# Side-chain swaps in a minibinder against a Nonomuraea anti-sigma factor antagonist

The target was an anti-sigma factor antagonist from Nonomuraea.

Target sequence: MTELAINVQRLPGCHVVHLDGELDRVTRMQLDRTLARLLETDRPKVVIDVTDLDFCDSCGLWALVVGRRQAERRGGTVRLVGVHGPLARLLTLTRLTHLFPPDADPADATGQAADRAVTRTRARPRGWPC

Starting binder sequence: SLKELIKILKDFDKAFAEGKITYESLVKILRSLLKRARKSPKPKQAQTLALILLFMYFRGVGNSSYSPEDKEKLEKIYQEAKEVAKKYKD

The two are predicted to dock like this:
Amino acid sequence: MTELAINVQRLPGCHVVHLDGELDRVTRMQLDRTLARLLETDRPKVVIDVTDLDFCDSCGLWALVVGRRQAERRGGTVRLVGVHGPLARLLTLTRLTHLFPPDADPADATGQAADRAVTRTRARPRGWPC
Amino acid sequence: SLKELIKILKDFDKAFAEGKITYESLVKILRSLLKRARKSPKPKQAQTLALILLFMYFRGVGNSSYSPEDKEKLEKIYQEAKEVAKKYKD
Repeated sequence: MTELAINVQRLPGCHVVHLDGELDRVTRMQLDRTLARLLETDRPKVVIDVTDLDFCDSCGLWALVVGRRQAERRGGTVRLVGVHGPLARLLTLTRLTHLFPPDADPADATGQAADRAVTRTRARPRGWPC
Repeated sequence: SLKELIKILKDFDKAFAEGKITYESLVKILRSLLKRARKSPKPKQAQTLALILLFMYFRGVGNSSYSPEDKEKLEKIYQEAKEVAKKYKD
């Protein structure tokens, strides 16, 4: 049974979203709902901590990409910390590592200017596996 | 190499879009990738093969014409590949 636990930590000017477990087609809806709520403010800053994320597939990665795009449309950011394992490999395979630079951490996200990412993210190809 | 694996995925996507991939062919492709991933002596290569399998799996299960029984067989292959992908934690 695929499971994901999401815990949101509220900091001054930032939210840290801790993911524990597996992020896939079944569990991504929990993340989608969480991010929809957090990204409704002006210039939202969200850091997603994936240190305890044991698995991620293309559906999980897409949820992260969509969340990042939503934040950017509002002048904010979504950053990752703790990228490893299947997610790290998936980012390499899809050539999307540039969307989530490896040096992001909660302190940087709460105190520093948002990373300048290319706003024109490659649109999901027709038939993106999700 | 990674370039070769990316080419395999691109060729699959083209063939799938052109309607050349039947359910039976998809199962054979996925099982072949799983066998290769399990036999790979390199953990990163095994993980990459498993993740490519999962890309193809999701492309296939989006086809509404598959029966519930057929989707259950694909789901079993997905779960086996997921376990291979999880072995390399980096």

Every structure and binding outcome here came from prediction, and none was measured.

## Round 1: Gln47Trp + Phe58Gln

Predicted binding after Gln47Trp + Phe58Gln deteriorated sharply, and the starting design remained the incumbent. On binder helix 3, Gln47 had rested against target Arg89, while Phe58 had covered target Arg25, Asp57, Cys59 and Pro129. The variant could not be placed reliably, so there were no new contacts to inspect, and neither swap could be blamed alone.

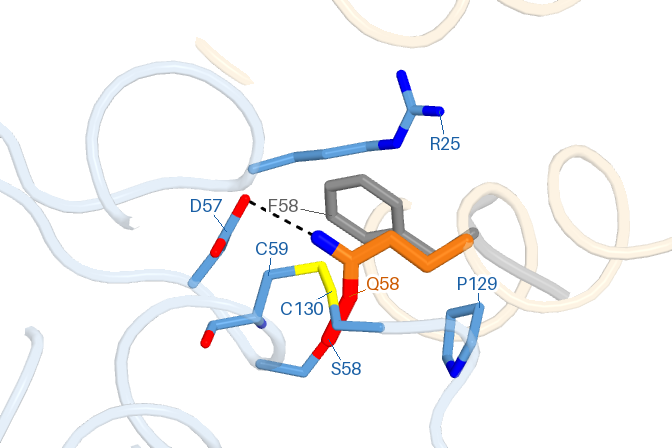
Phe58Gln, with the old side chain in gray, the new one in orange and target residues including Arg25, Asp57 and Cys59 in blue. Each close-up shows one of several predicted models, with close polar atoms joined by dashes; the discussion ignores those that don't recur across predictions.

## Round 2: Phe58Glu + Tyr88Ser

Under Phe58Glu + Tyr88Ser, the modelled affinity moved downward. Binder Glu58 formed a salt bridge with target Arg25 and still touched Cys59, but it also sat near the target's negative Asp57, which may have offset the attraction. In the binder's terminal loop, Ser88 lost the tyrosine's faint contact with target Gly85 and Pro86. Either swap could have contributed.

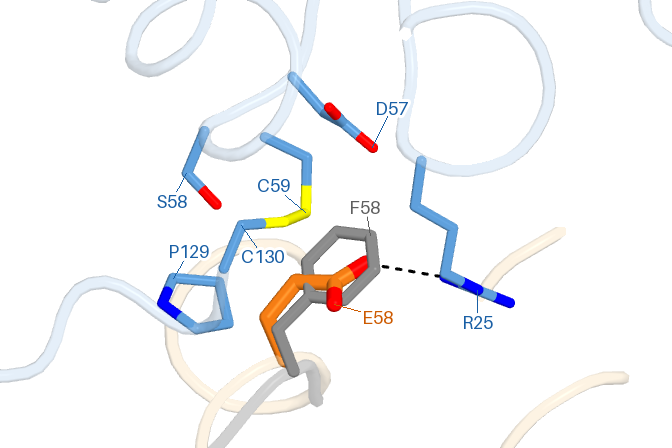
Phe58Glu beside target Arg25, Asp57, Cys59 and Pro129.

## Round 3: Leu51Ser + Phe58Trp

My reading of the prediction was that Leu51Ser + Phe58Trp greatly weakened binding. Leu51, on binder helix 3, had lain against target Arg89 and Leu93. Serine offered much less nonpolar surface there, and tryptophan needed more room than Phe58, but with no dependable complex these remained only possible causes.

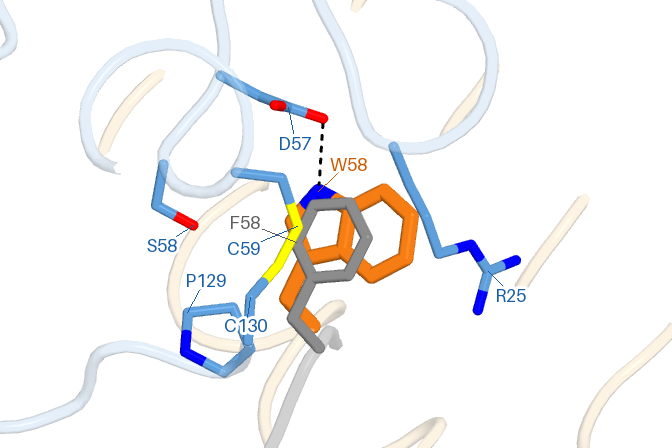
Phe58Trp with target Arg25, Asp57, Cys59 and Pro129.

## Round 4: Leu51Glu

Computed against the incumbent, Leu51Glu was strongly negative for binding. This swap alone left the binder without a credible docking position. Target Arg89 might have looked like a partner for an acid, but the leucine had also met target Leu93, so I inferred that the site needed nonpolar contact and tolerated a charge poorly.

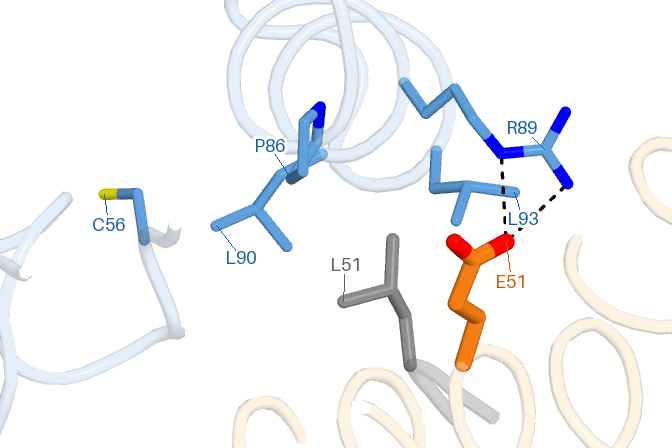
Leu51Glu among target Pro86, Arg89, Leu90 and Leu93.

## Round 5: Gln47Asp

Binding after Gln47Asp was predicted to deteriorate. The new aspartate on binder helix 3 kept contact with target Arg89 and added a salt bridge to it, and binder Lys44 no longer held its like charge near that arginine. These apparently helpful changes did not explain the result, although aspartate's poor helix propensity might have mattered.

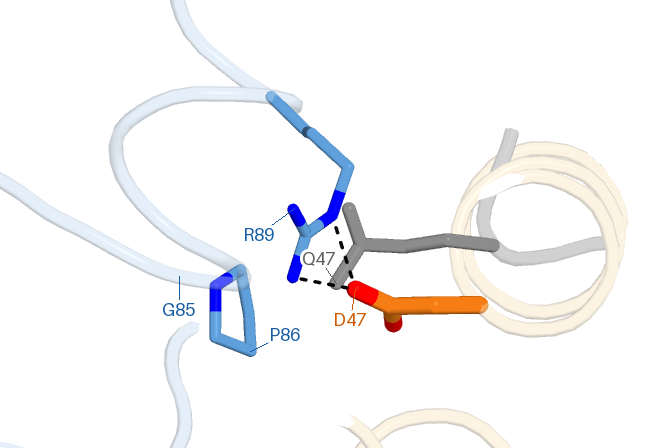
Gln47Asp near target Gly85, Pro86 and Arg89.

## Round 6: Lys89Thr

Under Lys89Thr, the expected affinity fell. Lys89, in the binder's terminal loop, had made a backbone-to-backbone hydrogen bond with target Gly85, which threonine only grazed. A beta-branched residue may have favored a different backbone shape. A new bond from binder Arg59 to the backbone of target Gly127 did not make up the difference.

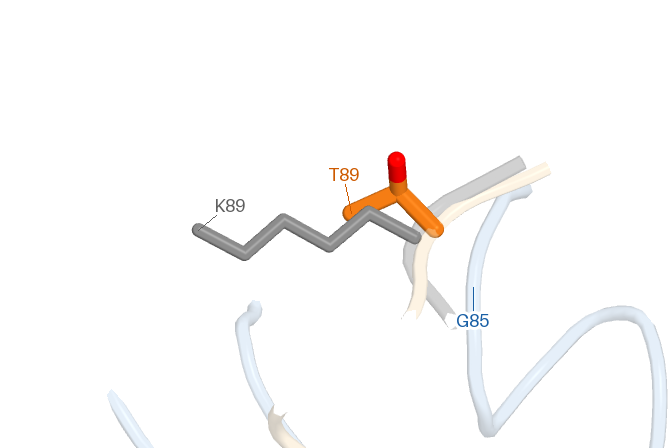
Lys89Thr next to target Gly85.

## Round 7: Ile6Gln

Going by the model, Ile6Gln strengthened binding, and this variant became the incumbent. On binder helix 1, isoleucine had only brushed target Leu93 and Arg95. Glutamine settled against both and hydrogen-bonded to the backbone of target Thr92, which binder Leu2 now touched as well. Its longer reach and polar tip probably suited that stretch of backbone.

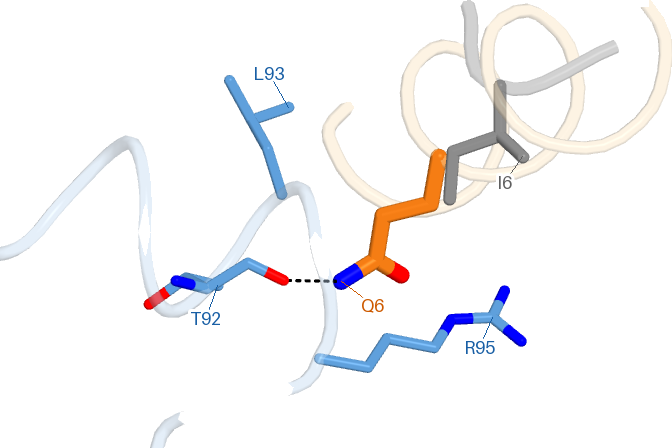
Ile6Gln with target Thr92, Leu93 and Arg95.

## Round 8: Leu51Phe + Tyr78Trp

Compared with the incumbent, Leu51Phe + Tyr78Trp came out heavily negative for computed binding. Binder Phe51 kept target Pro86 but traded Arg89 for the target's Phe55. On binder helix 4, Trp78 still met target Arg25 but lacked the tyrosine's hydrogen bond to Asp57. Extra bulk or the missing hydroxyl could have been responsible.

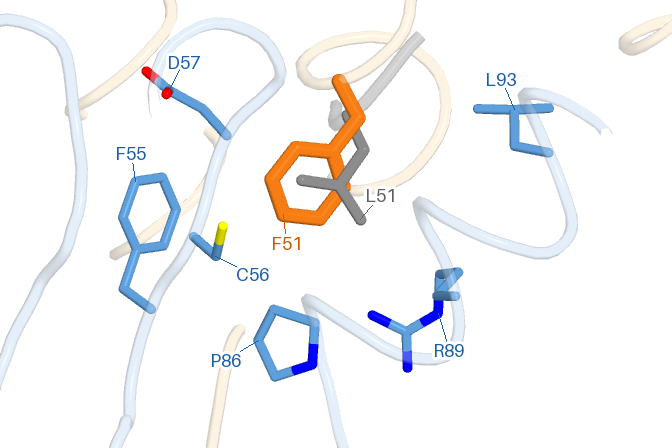
Leu51Phe among target Phe55, Pro86, Arg89 and Leu93.

## Round 9: Arg59Lys

Predicted binding after Arg59Lys improved, and the swap was carried forward. Arginine on binder helix 3 had skimmed target Pro125, Gly127 and Trp128. Lysine instead leaned on target Pro129, with which binder Phe55 also regained contact, although binder Thr48 and Tyr78 lost some packing. With the charge unchanged, the slimmer side chain may simply have fitted the target's tail better.

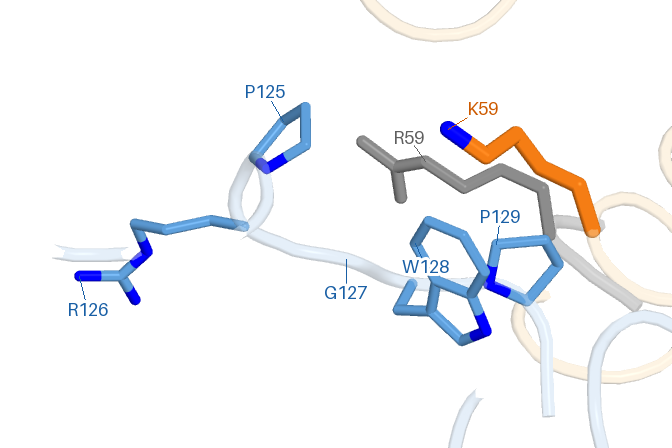
Arg59Lys alongside target Pro125 through Pro129.

## Round 10: Lys59Phe + Lys82Arg

Under Lys59Phe + Lys82Arg, the modelled affinity dropped steeply. On binder helix 4, Arg82 reproduced the lysine's contacts with target Thr2, Glu22, Asp24 and Phe55. Binder Phe59 hardly engaged the target's tail, and both it and binder Phe55 lost target Pro129. Binder Gln6 also lost a hydrogen bond to target Arg95. That cast suspicion on position 59, though the swaps were not tested separately.

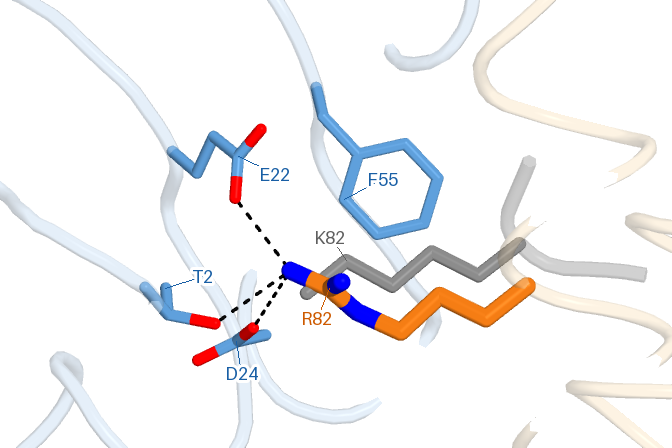
Lys82Arg with target Thr2, Glu22, Asp24 and Phe55.

## Round 11: Tyr78Phe + Lys82Tyr

I took the prediction to mean that Tyr78Phe + Lys82Tyr weakened binding. Binder helix 4 lost its hydrogen bonds to target Asp57 and Thr2 and its salt bridges to Glu22 and Asp24. The binder docked differently, with both new rings against target Trp62 and Val66 and its Tyr82 bonded to target Asp32. The original polar contacts had probably helped set its orientation.

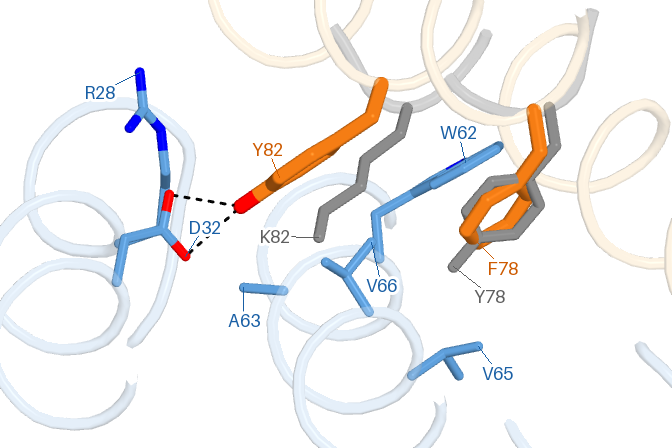
Tyr78Phe + Lys82Tyr near target Asp32, Trp62, Ala63 and Val66, with the old binder overlaid on the new pose.

## Round 12: Tyr57Asn

Computed against the incumbent, Tyr57Asn was negative for binding. Tyr57 on binder helix 3 had made only glancing contact with target Arg25, and asparagine made none that lasted. The mixed contact changes elsewhere gave no clear explanation, but a large ring here may have supported the binder's own fold.

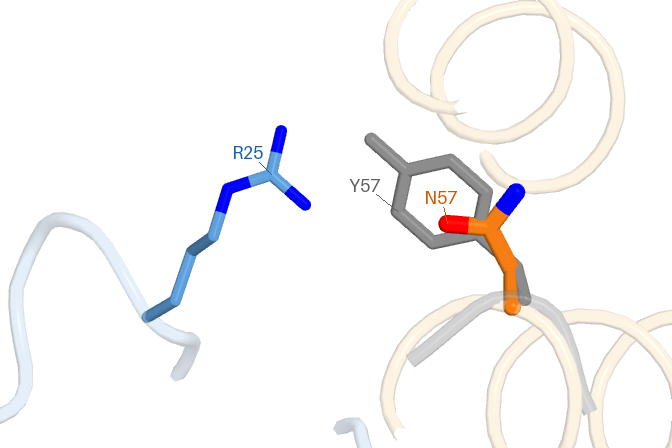
Tyr57Asn beside target Arg25.

## Round 13: Phe58Asn

Binding after Phe58Asn was predicted to improve, and the swap joined the incumbent. Where the binder's phenyl ring had merely rested on target Arg25 and Asp57, asparagine hydrogen-bonded to both and to target Ser58, while retaining contact with Cys59 and Pro129. A small neutral amide, able to donate and accept hydrogen bonds, apparently suited this patch of mixed charge. The related glutamine had been tried only together with Gln47Trp, so its own effect was unknown.

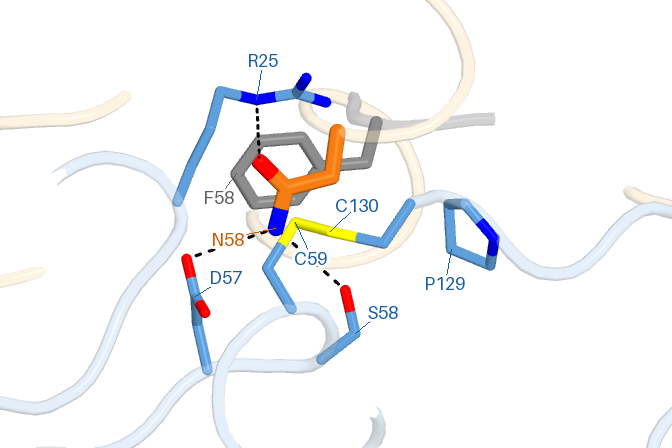
Phe58Asn with target Arg25, Asp57, Ser58 and Cys59.

## Round 14: Gln6Val

Under Gln6Val, the computed affinity moved downward. Valine made no lasting target contact, giving up the hydrogen bonds to target Arg95 and the backbone of Thr92 and Leu93. Nearby binder Leu2 and Leu9 lost their packing too. Together with the earlier isoleucine, this suggested that short, branched hydrocarbons could not anchor helix 1 as glutamine did.

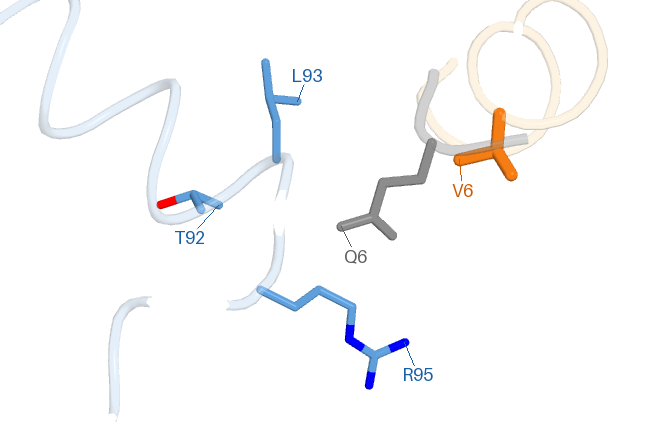
Gln6Val near target Thr92, Leu93 and Arg95.

## Round 15: Leu54Ala + Phe55Met

My reading of the model was that Leu54Ala + Phe55Met strengthened binding, and both helix 3 swaps were kept. Binder Ala54 gave up contact with target Phe55, which binder Tyr78 now reached. Binder Met55 retained target Ser58 and Trp128 and exchanged Pro129 for Thr94. Less bulk and more flexibility may have let the surfaces settle together, though binder Gln6 lost some contacts and neither swap could be credited alone.

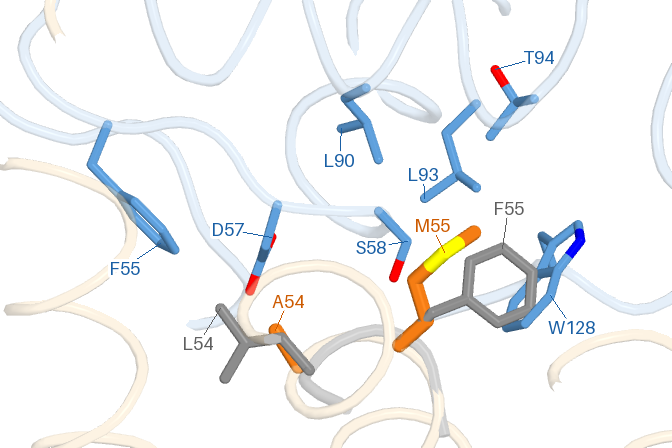
Leu54Ala + Phe55Met among target Phe55, Asp57, Ser58, Thr94 and Trp128.

## Round 16: Met55Ile

Against the incumbent, the computed outcome of Met55Ile was flat for binding, so methionine stayed. The binder's isoleucine only brushed target Ser58, Thr94 and their surroundings, and no longer reached Trp128. That the looser fit had no clear cost suggested that methionine's particular contacts were not essential.

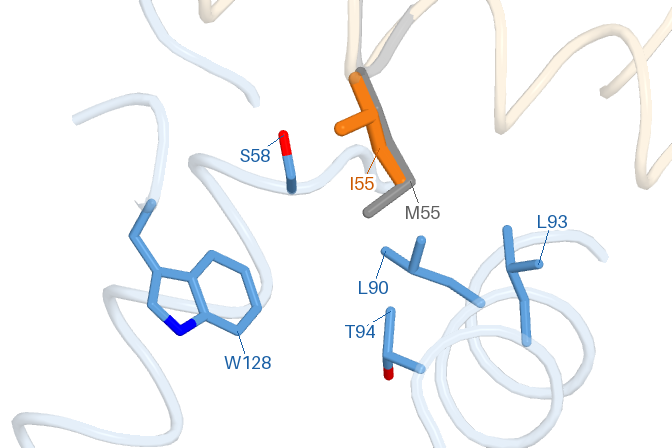
Met55Ile with target Ser58, Leu90, Leu93, Thr94 and Trp128.

## Round 17: Asp13Ala + Tyr57Phe

Predicted binding after Asp13Ala + Tyr57Phe remained comparable, and the pair was not kept. On binder helix 1, Ala13 and Phe12 came to rest against target Trp128, while binder Lys59 lost a hydrogen bond to the backbone of target Gly127. These changes may have cancelled out. Binder position 57 had no persistent target contact with either ring.

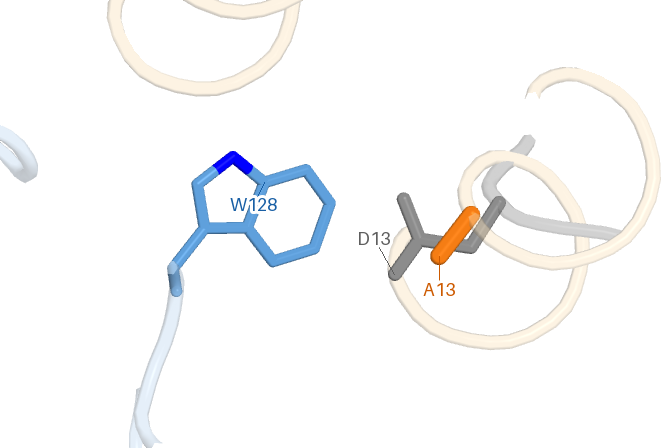
Asp13Ala beside target Trp128.

## Round 18: Lys82Ile + Lys89Phe

Under Lys82Ile + Lys89Phe, the expected affinity fell a long way, and no trustworthy complex emerged. Isoleucine could not replace binder Lys82's salt bridges to target Glu22 and Asp24, and Phe89 may have disturbed the binder's backbone bond to target Gly85. The damage could not be divided between them.

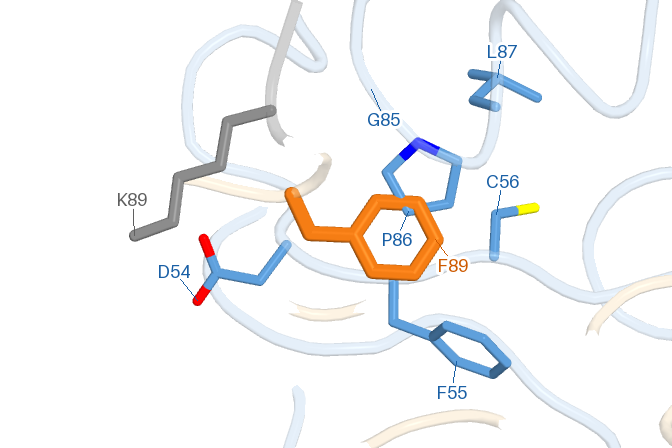
Lys89Phe near target Asp54, Phe55, Gly85 and Pro86, with the variant overlaid on the earlier design's pose.

## Round 19: Ile52Trp

Judging from the prediction, Ile52Trp weakened binding. Isoleucine on binder helix 3 had sat against target Leu93, which the larger tryptophan scarcely touched. Binder Leu2 lost its contact with that leucine, and binder Gln6 lost its bond to the same residue's backbone, so the ring may have crowded helix 1 out of position.

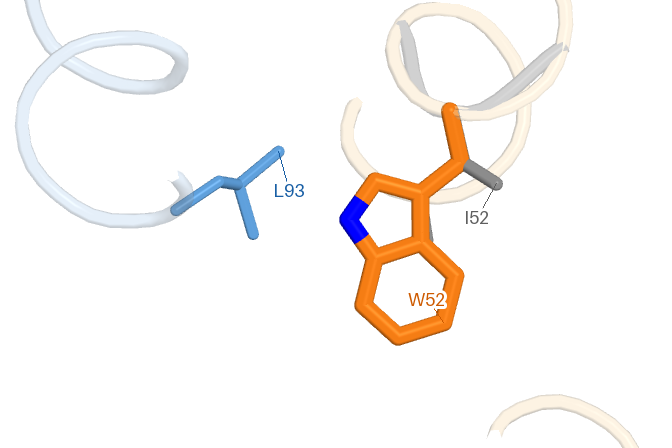
Ile52Trp next to target Leu93.

## The resulting design

The best design was the incumbent from round 15, carrying Ile6Gln + Leu54Ala + Phe55Met + Phe58Asn + Arg59Lys. It ranked far above the start in predicted binding, and its interface was modelled with confidence.

Final binder sequence: SLKELQKILKDFDKAFAEGKITYESLVKILRSLLKRARKSPKPKQAQTLALILAMMYNKGVGNSSYSPEDKEKLEKIYQEAKEVAKKYKD

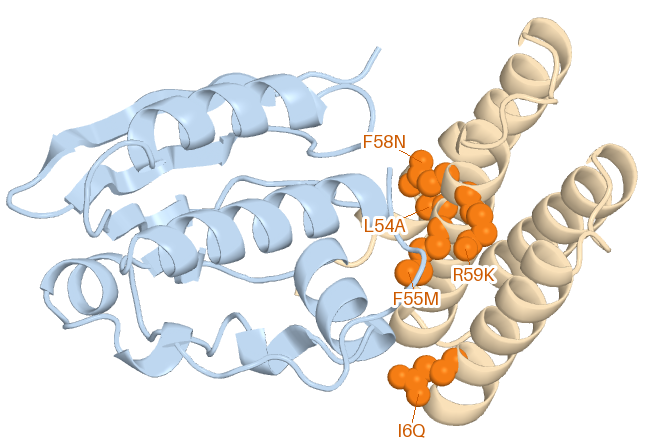
The whole final complex, with the target in pale blue, the binder in pale orange and side chains that differ from the start as orange spheres.

## What the predictions favored

Along the target helix bearing Pro86, Arg89, Leu90 and Leu93, the predictions favored medium-sized aliphatic side chains, namely binder Leu51 and Ile52. Methionine and isoleucine served about equally at binder position 55, next to a small Ala54.

Around that core, they favored well-placed polar groups. Binder Gln6 reached target Arg95 and the backbone of Leu93, binder Asn58 bonded to target Asp57 and Ser58, and binder Lys59 met the target's tail. On helix 4, binder Tyr78 bonded to target Asp57, while binder Lys82 and Lys86 paired with the acidic patch around target Glu22 and lay against target Phe55. Binder Lys89 supplied a backbone link to target Gly85.

The clearest things to avoid in the binder, each predicted to hurt as a single swap, were an acid at 51 or 47, valine at 6, tryptophan at 52, asparagine at 57 and threonine at 89. Replacing Tyr78 or Lys82 also fared poorly, though only paired swaps tested this. Neither variant that added a salt bridge to a target arginine improved predicted binding, whereas neutral hydrogen-bonding side chains, glutamine at 6 and asparagine at 58, each did.